Target, a zinc-finger domain-containing transcription factor from Clostridium (possibly a single domain of it): MNNIDNIQCSVCEQYAIDKVKIKKTNDVIYICEECDRFWINKEDISDFNKAEVFEEYMIERGLSPYWDELEIIEEYI

Starting binder, a 115-residue nanobody (VHH): QVQLVESGGGLVQAGGSLRLSCAASGFTIGNRFVAWYRQAPGKEREWVAAITSKGGTPKYADSVKGRFTISRDNAKNTVYLQMNSLKPEDTAVYYCYVVANGKYWGQGTQVTVSA

The site, as it lay in the final model, comprised the target's helical residues E55, E56, I59 and E60, strand residues D36 and R37, and loop residues V11, C12, E33, E34, C35, V53, P65 and Y66. It was largely acidic, with some hydrophobic side chains and a single arginine. All structures and binding outcomes here were computed rather than measured. Numbering runs sequentially along each chain and follows no antibody scheme.

In the starting nanobody, F33 of CDR1 lay against the target's E55, E56 and I59. CDR2 faced the same helix, framework residue W47 met the target's I59, P65 and Y66, and CDR3 reached its D36, R37, V53 and E55. Each variant was compared with the parent sequence, meaning the best design up to that point.

## Variant 1: K54N

Given K54N in CDR2, the variant was expected to bind about as well as the parent sequence. The lysine had rested against the target's E60, whereas the shorter, neutral asparagine only grazed E56 and E60. Although a lysine beside a glutamate looks favorable, this one seemed to contribute little. The substitution was not kept.

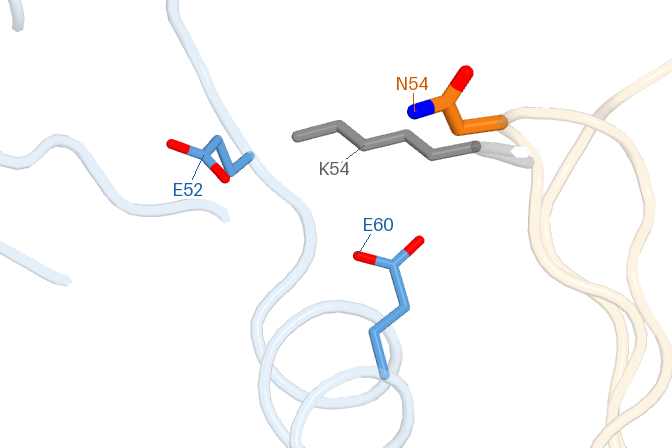
K54N near the target's E52 and E60, with the old side chain in gray, the new one in orange and target residues in blue. Throughout, dashed lines are the polar contacts of just the one model drawn; a bond that most other predictions lack is treated as absent in the text.

## Variant 2: N101S

N101S in CDR3 made no appreciable difference to predicted complex formation. Asparagine and serine both just brushed the target's R37, so one small polar residue had replaced another at the edge of the interface. The parent sequence was unchanged.

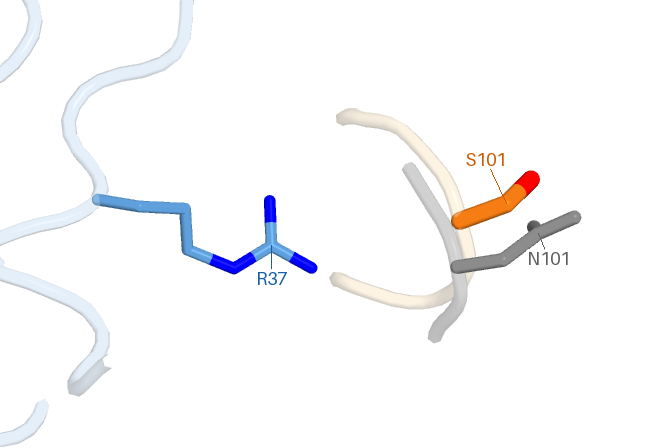
N101S beside the target's R37.

## Variant 3: S53K

With S53K in CDR2, the modelled target was engaged about as well as by the parent sequence. Serine had hydrogen-bonded to the target's E56 through both backbone and side chain, and lysine kept only the backbone bond. The hydroxyl therefore appeared dispensable, and the added positive charge found no salt bridge. Serine stayed.

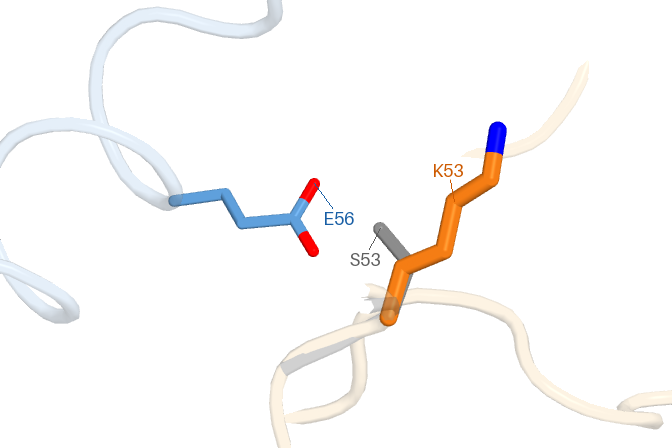
S53K beside the target's E56.

## Variant 4: F33W

F33W was tried in CDR1, and predicted binding dropped sharply. Phenylalanine had packed against the target's I59 and the neighboring E55 and E56, but the tryptophan variant could not be placed reliably on the target. The larger indole may not have fitted the space along this helix. It was discarded.

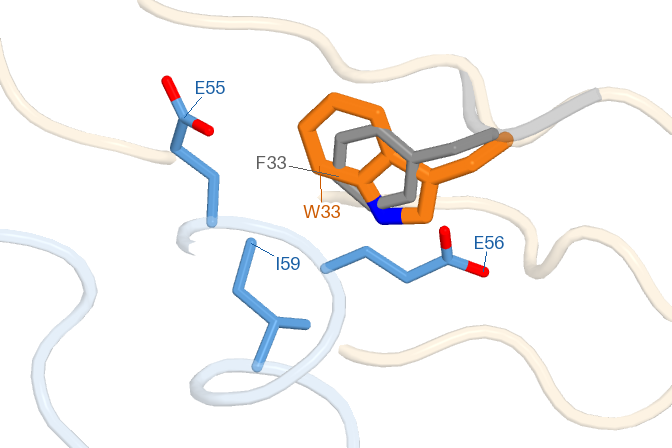
F33W with the target's E55, E56 and I59, the variant laid onto the earlier design's pose.

## Variant 5: F33H

Once F33H was engineered into CDR1, the nanobody was predicted to be a far looser partner. No dependable complex emerged to replace the phenylalanine's packing on the target's E55, E56 and I59. Histidine offered a flat ring, but a smaller and more polar one, probably a poor cover for an isoleucine. F33 was retained.

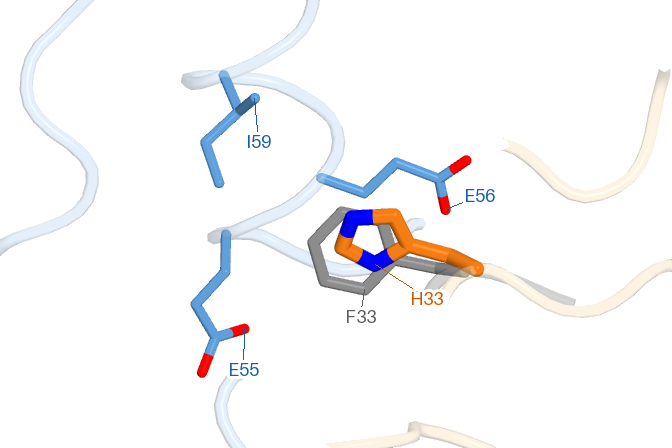
F33H superposed on the earlier design's pose, next to the target's E55, E56 and I59.

## Variant 6: G102R

Given G102R in CDR3, the variant was expected to roughly equal the parent sequence in binding. Glycine had made glancing contact with the target's R37. Arginine extended this to C12 and C35 without forming a salt bridge, while the binder's A50 lost its packing on the target's I59. The position seemed to have room for a long side chain but little use for this one, which was not adopted.

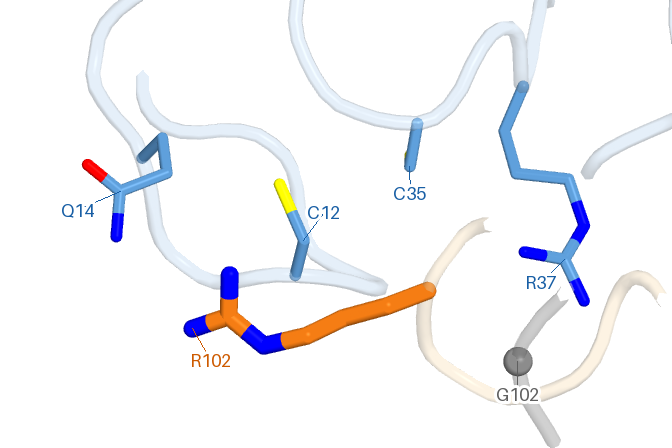
G102R among the target's C12, Q14, C35 and R37.

## Variant 7: F33S

The computed consequence of F33S in CDR1 was a large loss in complex formation. Serine removed the ring that had covered the target's E55, E56 and I59, and the binding arrangement became uncertain. Since larger and smaller replacements had both fared badly, the site appeared to need a closely matched hydrophobic shape. The parent sequence stood.

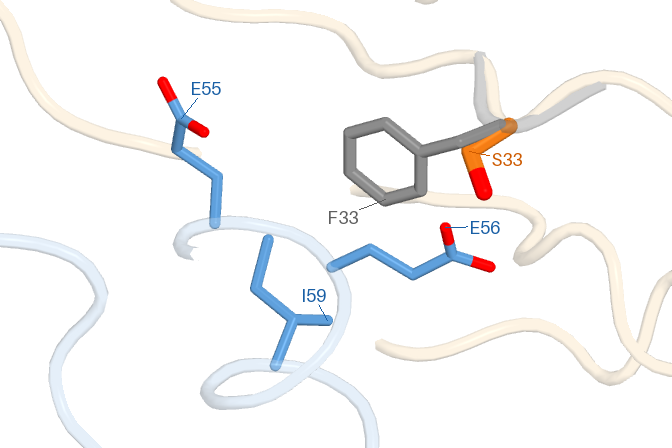
F33S placed in the earlier design's pose, with the target's E55, E56 and I59.

## Variant 8: G30S and S53E

With G30S in CDR1 and S53E in CDR2, the target was predicted to be engaged better than by the parent sequence. Binder position 30 made no lasting contact before or after. The new glutamate kept the backbone hydrogen bond to the target's E56, packed on its V53 and formed a salt bridge with its R37, although it also sat near the like charge of E56.

The surrounding interface shifted. The binder's F33 gained packing on the target's V53, and its K54 gained a backbone hydrogen bond to E56. Meanwhile the binder's R32 came close to the similarly charged R37, and its A50 and T52 lost their packing on the target's I59 and E60, respectively. The salt bridge was a plausible source of the gain, but neither substitution was tested alone. Both entered the parent sequence.

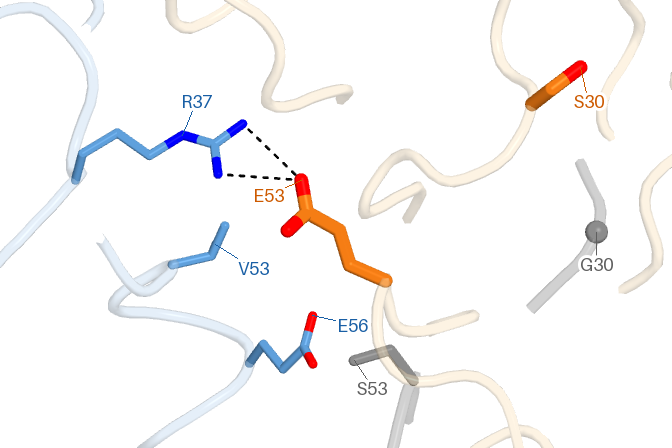
S53E and G30S, shown with the target's R37, V53 and E56.

## Variant 9: R32L

R32L was tried in CDR1, and modelled binding held about steady. Leucine removed the positive charge near the target's R37 and made no persistent contact of its own. Elsewhere, the binder's R45 gained a backbone hydrogen bond to the target's Y66. Any repulsion between the arginines had apparently cost little, and the substitution was not carried forward.

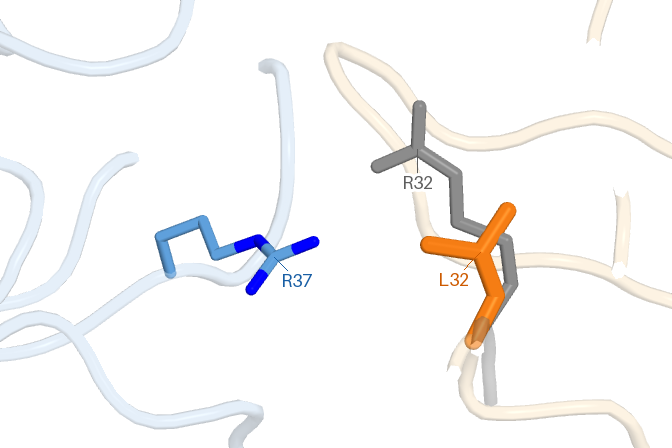
R32L near the target's R37.

## Variant 10: E53P and K54S

E53P and K54S together in CDR2 made the nanobody a much looser partner in the prediction. The glutamate had bridged to the target's R37 and packed on V53, and both old residues had made backbone hydrogen bonds to the target's E56. The variant yielded no trustworthy pose. Proline lacks both a charge and a backbone NH, and could have distorted the loop, though its effect was not separated from that of serine. Neither was kept.

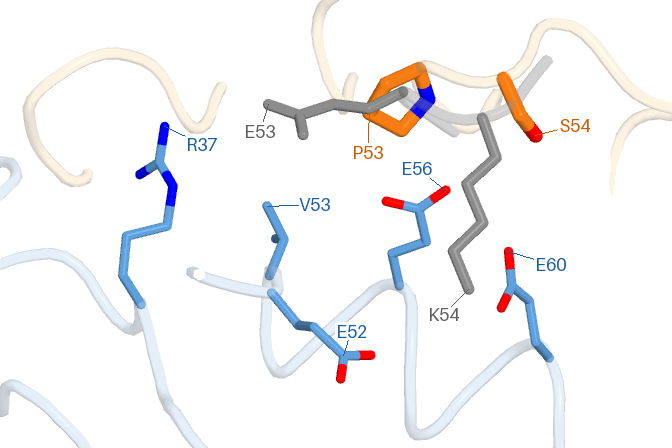
E53P and K54S with the target's R37, E52, V53, E56 and E60.

## Variant 11: N31G

Given N31G in CDR1, the variant was expected to surpass the parent sequence in binding. Neither residue touched the target consistently, so the contacts did not explain the gain. Glycine may have allowed a more favorable loop conformation just ahead of the binder's F33. This variant became the parent sequence.

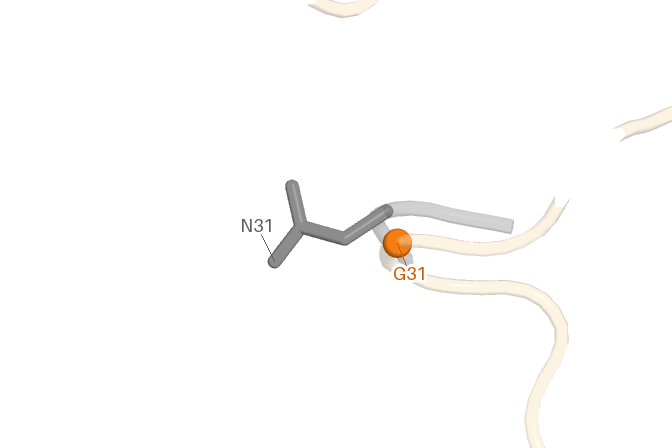
N31G, with no target residue close enough to be drawn.

## Variant 12: F33G and G102L

F33G in CDR1 combined with G102L in CDR3 brought a large predicted loss in complex formation. The phenylalanine had by now been packing on the target's V53, E55, E56 and I59, while the binder's G102 only skimmed the target's E34 and C35. No reliable complex was obtained. Earlier single substitutions made removal of the ring the likelier cause, although leucine was never tested separately. Both were dropped.

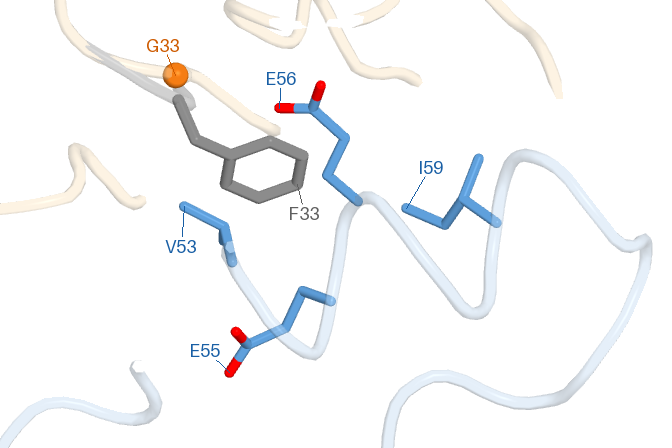
F33G overlaid on the earlier design's pose, with the target's V53, E55, E56 and I59.

## Variant 13: T52S and K54G

With T52S and K54G in CDR2, the modelled target was engaged far worse than by the parent sequence. Serine preserved the threonine's packing on the target's E56 and added a hydrogen bond to it. Glycine, however, lost the lysine's backbone bond to E56 and made no stable contact. A more flexible loop or the missing threonine methyl could have been responsible. The extra hydrogen bond did not rescue the pair, which was set aside.

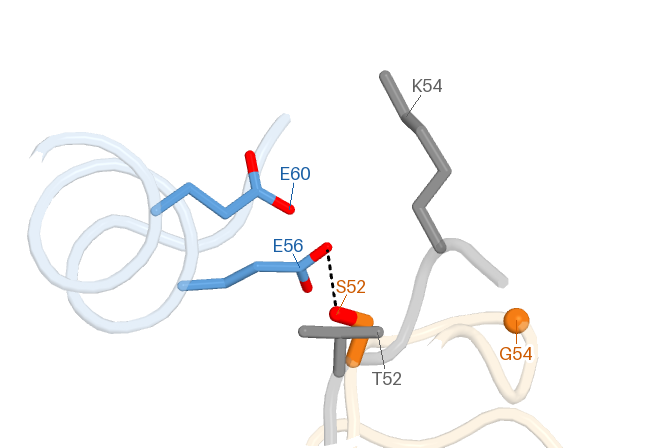
T52S and K54G beside the target's E56 and E60.

## Variant 14: V99E and G102F

V99E and G102F were tried together in CDR3, and computed binding fell steeply. The binder's V99 had packed on the target's V53, and its G102 had lightly touched the target's E34 and C35. The variant had no well-defined pose. Glutamate replaced a hydrophobic contact with a negative charge near the target's D36 and E55, a likely penalty, but the bulky phenylalanine may also have interfered. The parent sequence remained.

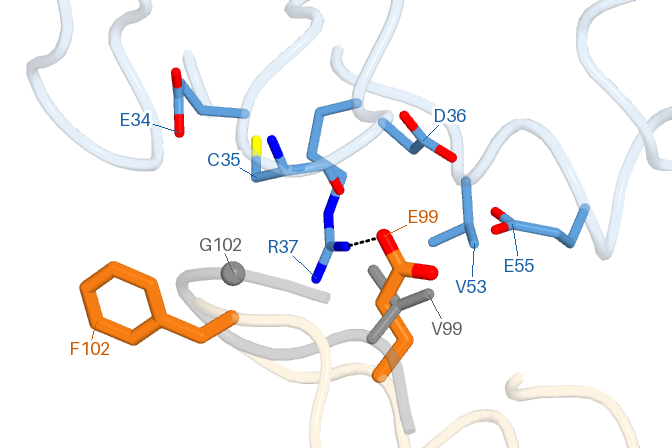
V99E and G102F with the target's E34, C35, D36, R37, V53 and E55.

## Variant 15: G56N and A100H

Engineering G56N into CDR2 and A100H into CDR3 gave the target a partner predicted to be tighter. Binder position 56 had no sustained contact with either residue. Alanine had made a backbone hydrogen bond to the target's R37, whereas histidine only brushed V11 and R37 in this model. These contacts did not account for the improvement, and it could not be assigned to either substitution. Both were carried forward.

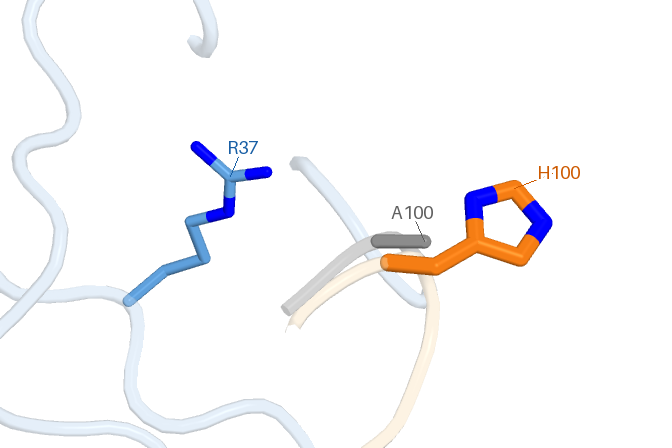
A100H beside the target's R37.

## Variant 16: T52R and Y97S

Given T52R in CDR2 and Y97S in CDR3, the variant was expected to fall far short of the parent sequence in binding. Threonine had packed on the target's E56, and tyrosine had both packed on and hydrogen-bonded to its E55. The variant could not be positioned with confidence. Arginine might have crowded the helix despite its complementary charge, and serine was probably too short to stand in for tyrosine. The pair was rejected.

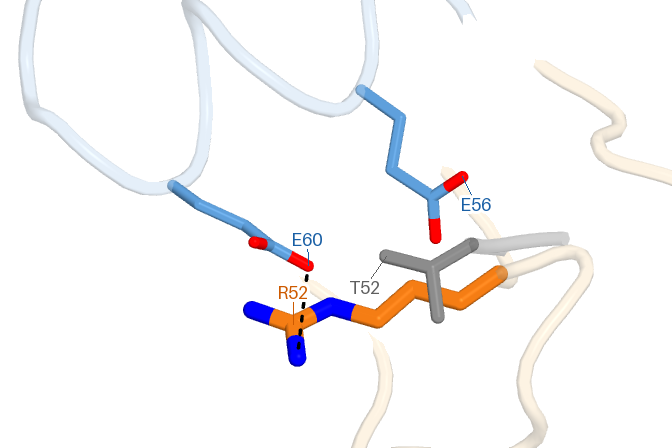
T52R near the target's E56 and E60.

## Variant 17: F33Y

The modelled consequence of F33Y in CDR1 was a large loss in complex formation. Tyrosine packed on the same target residues as phenylalanine, V53, E55, E56 and I59, so the contacts alone gave no explanation. Its hydroxyl gained no hydrogen bond to the target and may have been costly to bury. This fitted the picture of a snug site suited to a nonpolar ring, and F33 stayed.

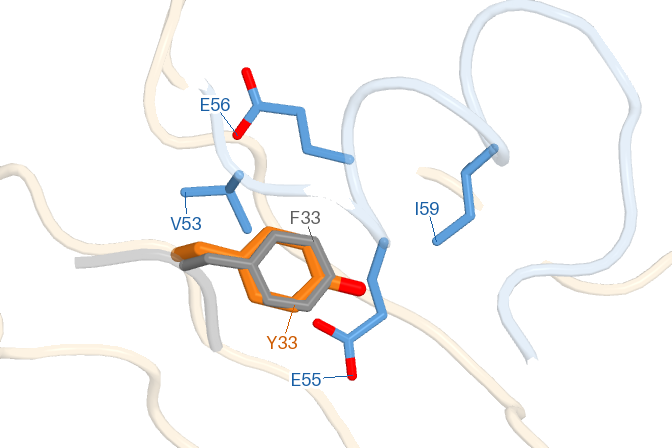
F33Y among the target's V53, E55, E56 and I59.

## Variant 18: Y97K

With Y97K in CDR3, the target was predicted to be engaged worse than by the parent sequence. Lysine still packed on the target's E55 and exchanged the tyrosine's hydrogen bond for salt bridges with D36 and E55. Those charge pairs apparently did not make up for a rigid ring and its hydroxyl, perhaps because lysine is flexible and costly to desolvate. Tyrosine was retained.

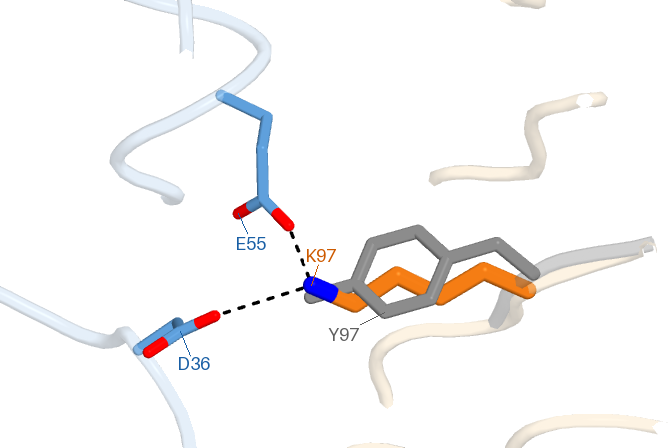
Y97K with the target's D36 and E55.

## Variant 19: R32L

R32L was tried in CDR1 of the current parent sequence, and predicted binding rose. Here the arginine had no regular target contact, and leucine only grazed the target's R37, too little to explain the gain. The same substitution had been neutral before N31G, G56N and A100H were present, so its effect may have depended on context, possibly the adjacent glycine. It was kept.

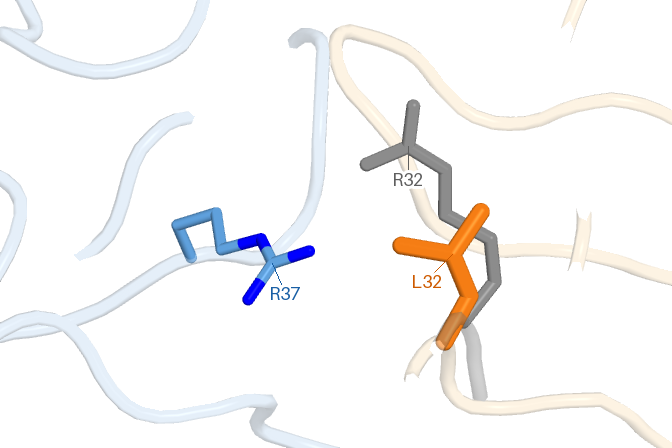
R32L beside the target's R37.

## The resulting design

Variant 19 was the best design overall, carrying G30S, N31G, R32L, S53E, G56N and A100H. It was predicted to bind far better than the starting nanobody, with a confidently modelled interface.

Final sequence: QVQLVESGGGLVQAGGSLRLSCAASGFTISGLFVAWYRQAPGKEREWVAAITEKGNTPKYADSVKGRFTISRDNAKNTVYLQMNSLKPEDTAVYYCYVVHNGKYWGQGTQVTVSA

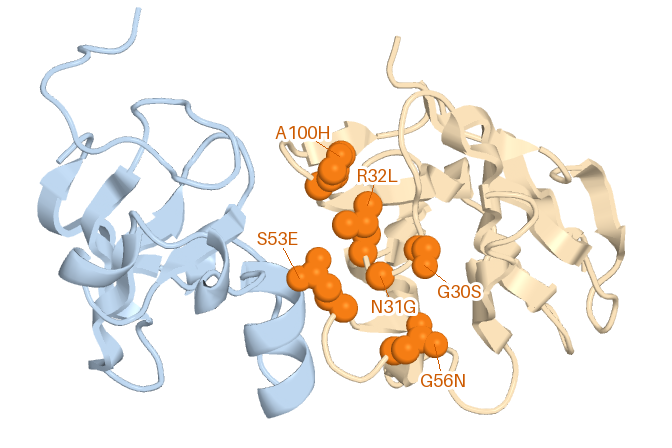
The final complex, with the target in pale blue, the binder in pale orange and the side chains that differ from the start as orange spheres.

## What the predictions favored

Above all, the predictions favored phenylalanine at binder position 33, covering the target's V53, E55, E56 and I59. Tryptophan, histidine, serine and even tyrosine each brought a large predicted loss. Around it, the binder's V99 packed on the target's V53, its K59 on I59, and its W47 on I59 and P65, with a backbone hydrogen bond to Y66. W47 and K59 were never varied.

In CDR2, the favored arrangement had T52 against the target's E56 and E60, a glutamate at position 53 bridging to R37, and backbone hydrogen bonds from positions 53 and 54 to E56. In CDR3, tyrosine was preferred to lysine at position 97, facing the target's E55. The binder's H100 made a backbone hydrogen bond to R37 in the final model, and its untested K103 formed a salt bridge with D36 and met the target's E33 to C35 loop. CDR1 did best with G31 and L32, although neither made a substantial contact.

Adding positive charge simply because the target was acidic brought no predicted gain at binder positions 53, 97 or 102. The models also argued against proline or glycine in the contacting stretch of CDR2 and against an acid at position 99, although that evidence came only from paired substitutions.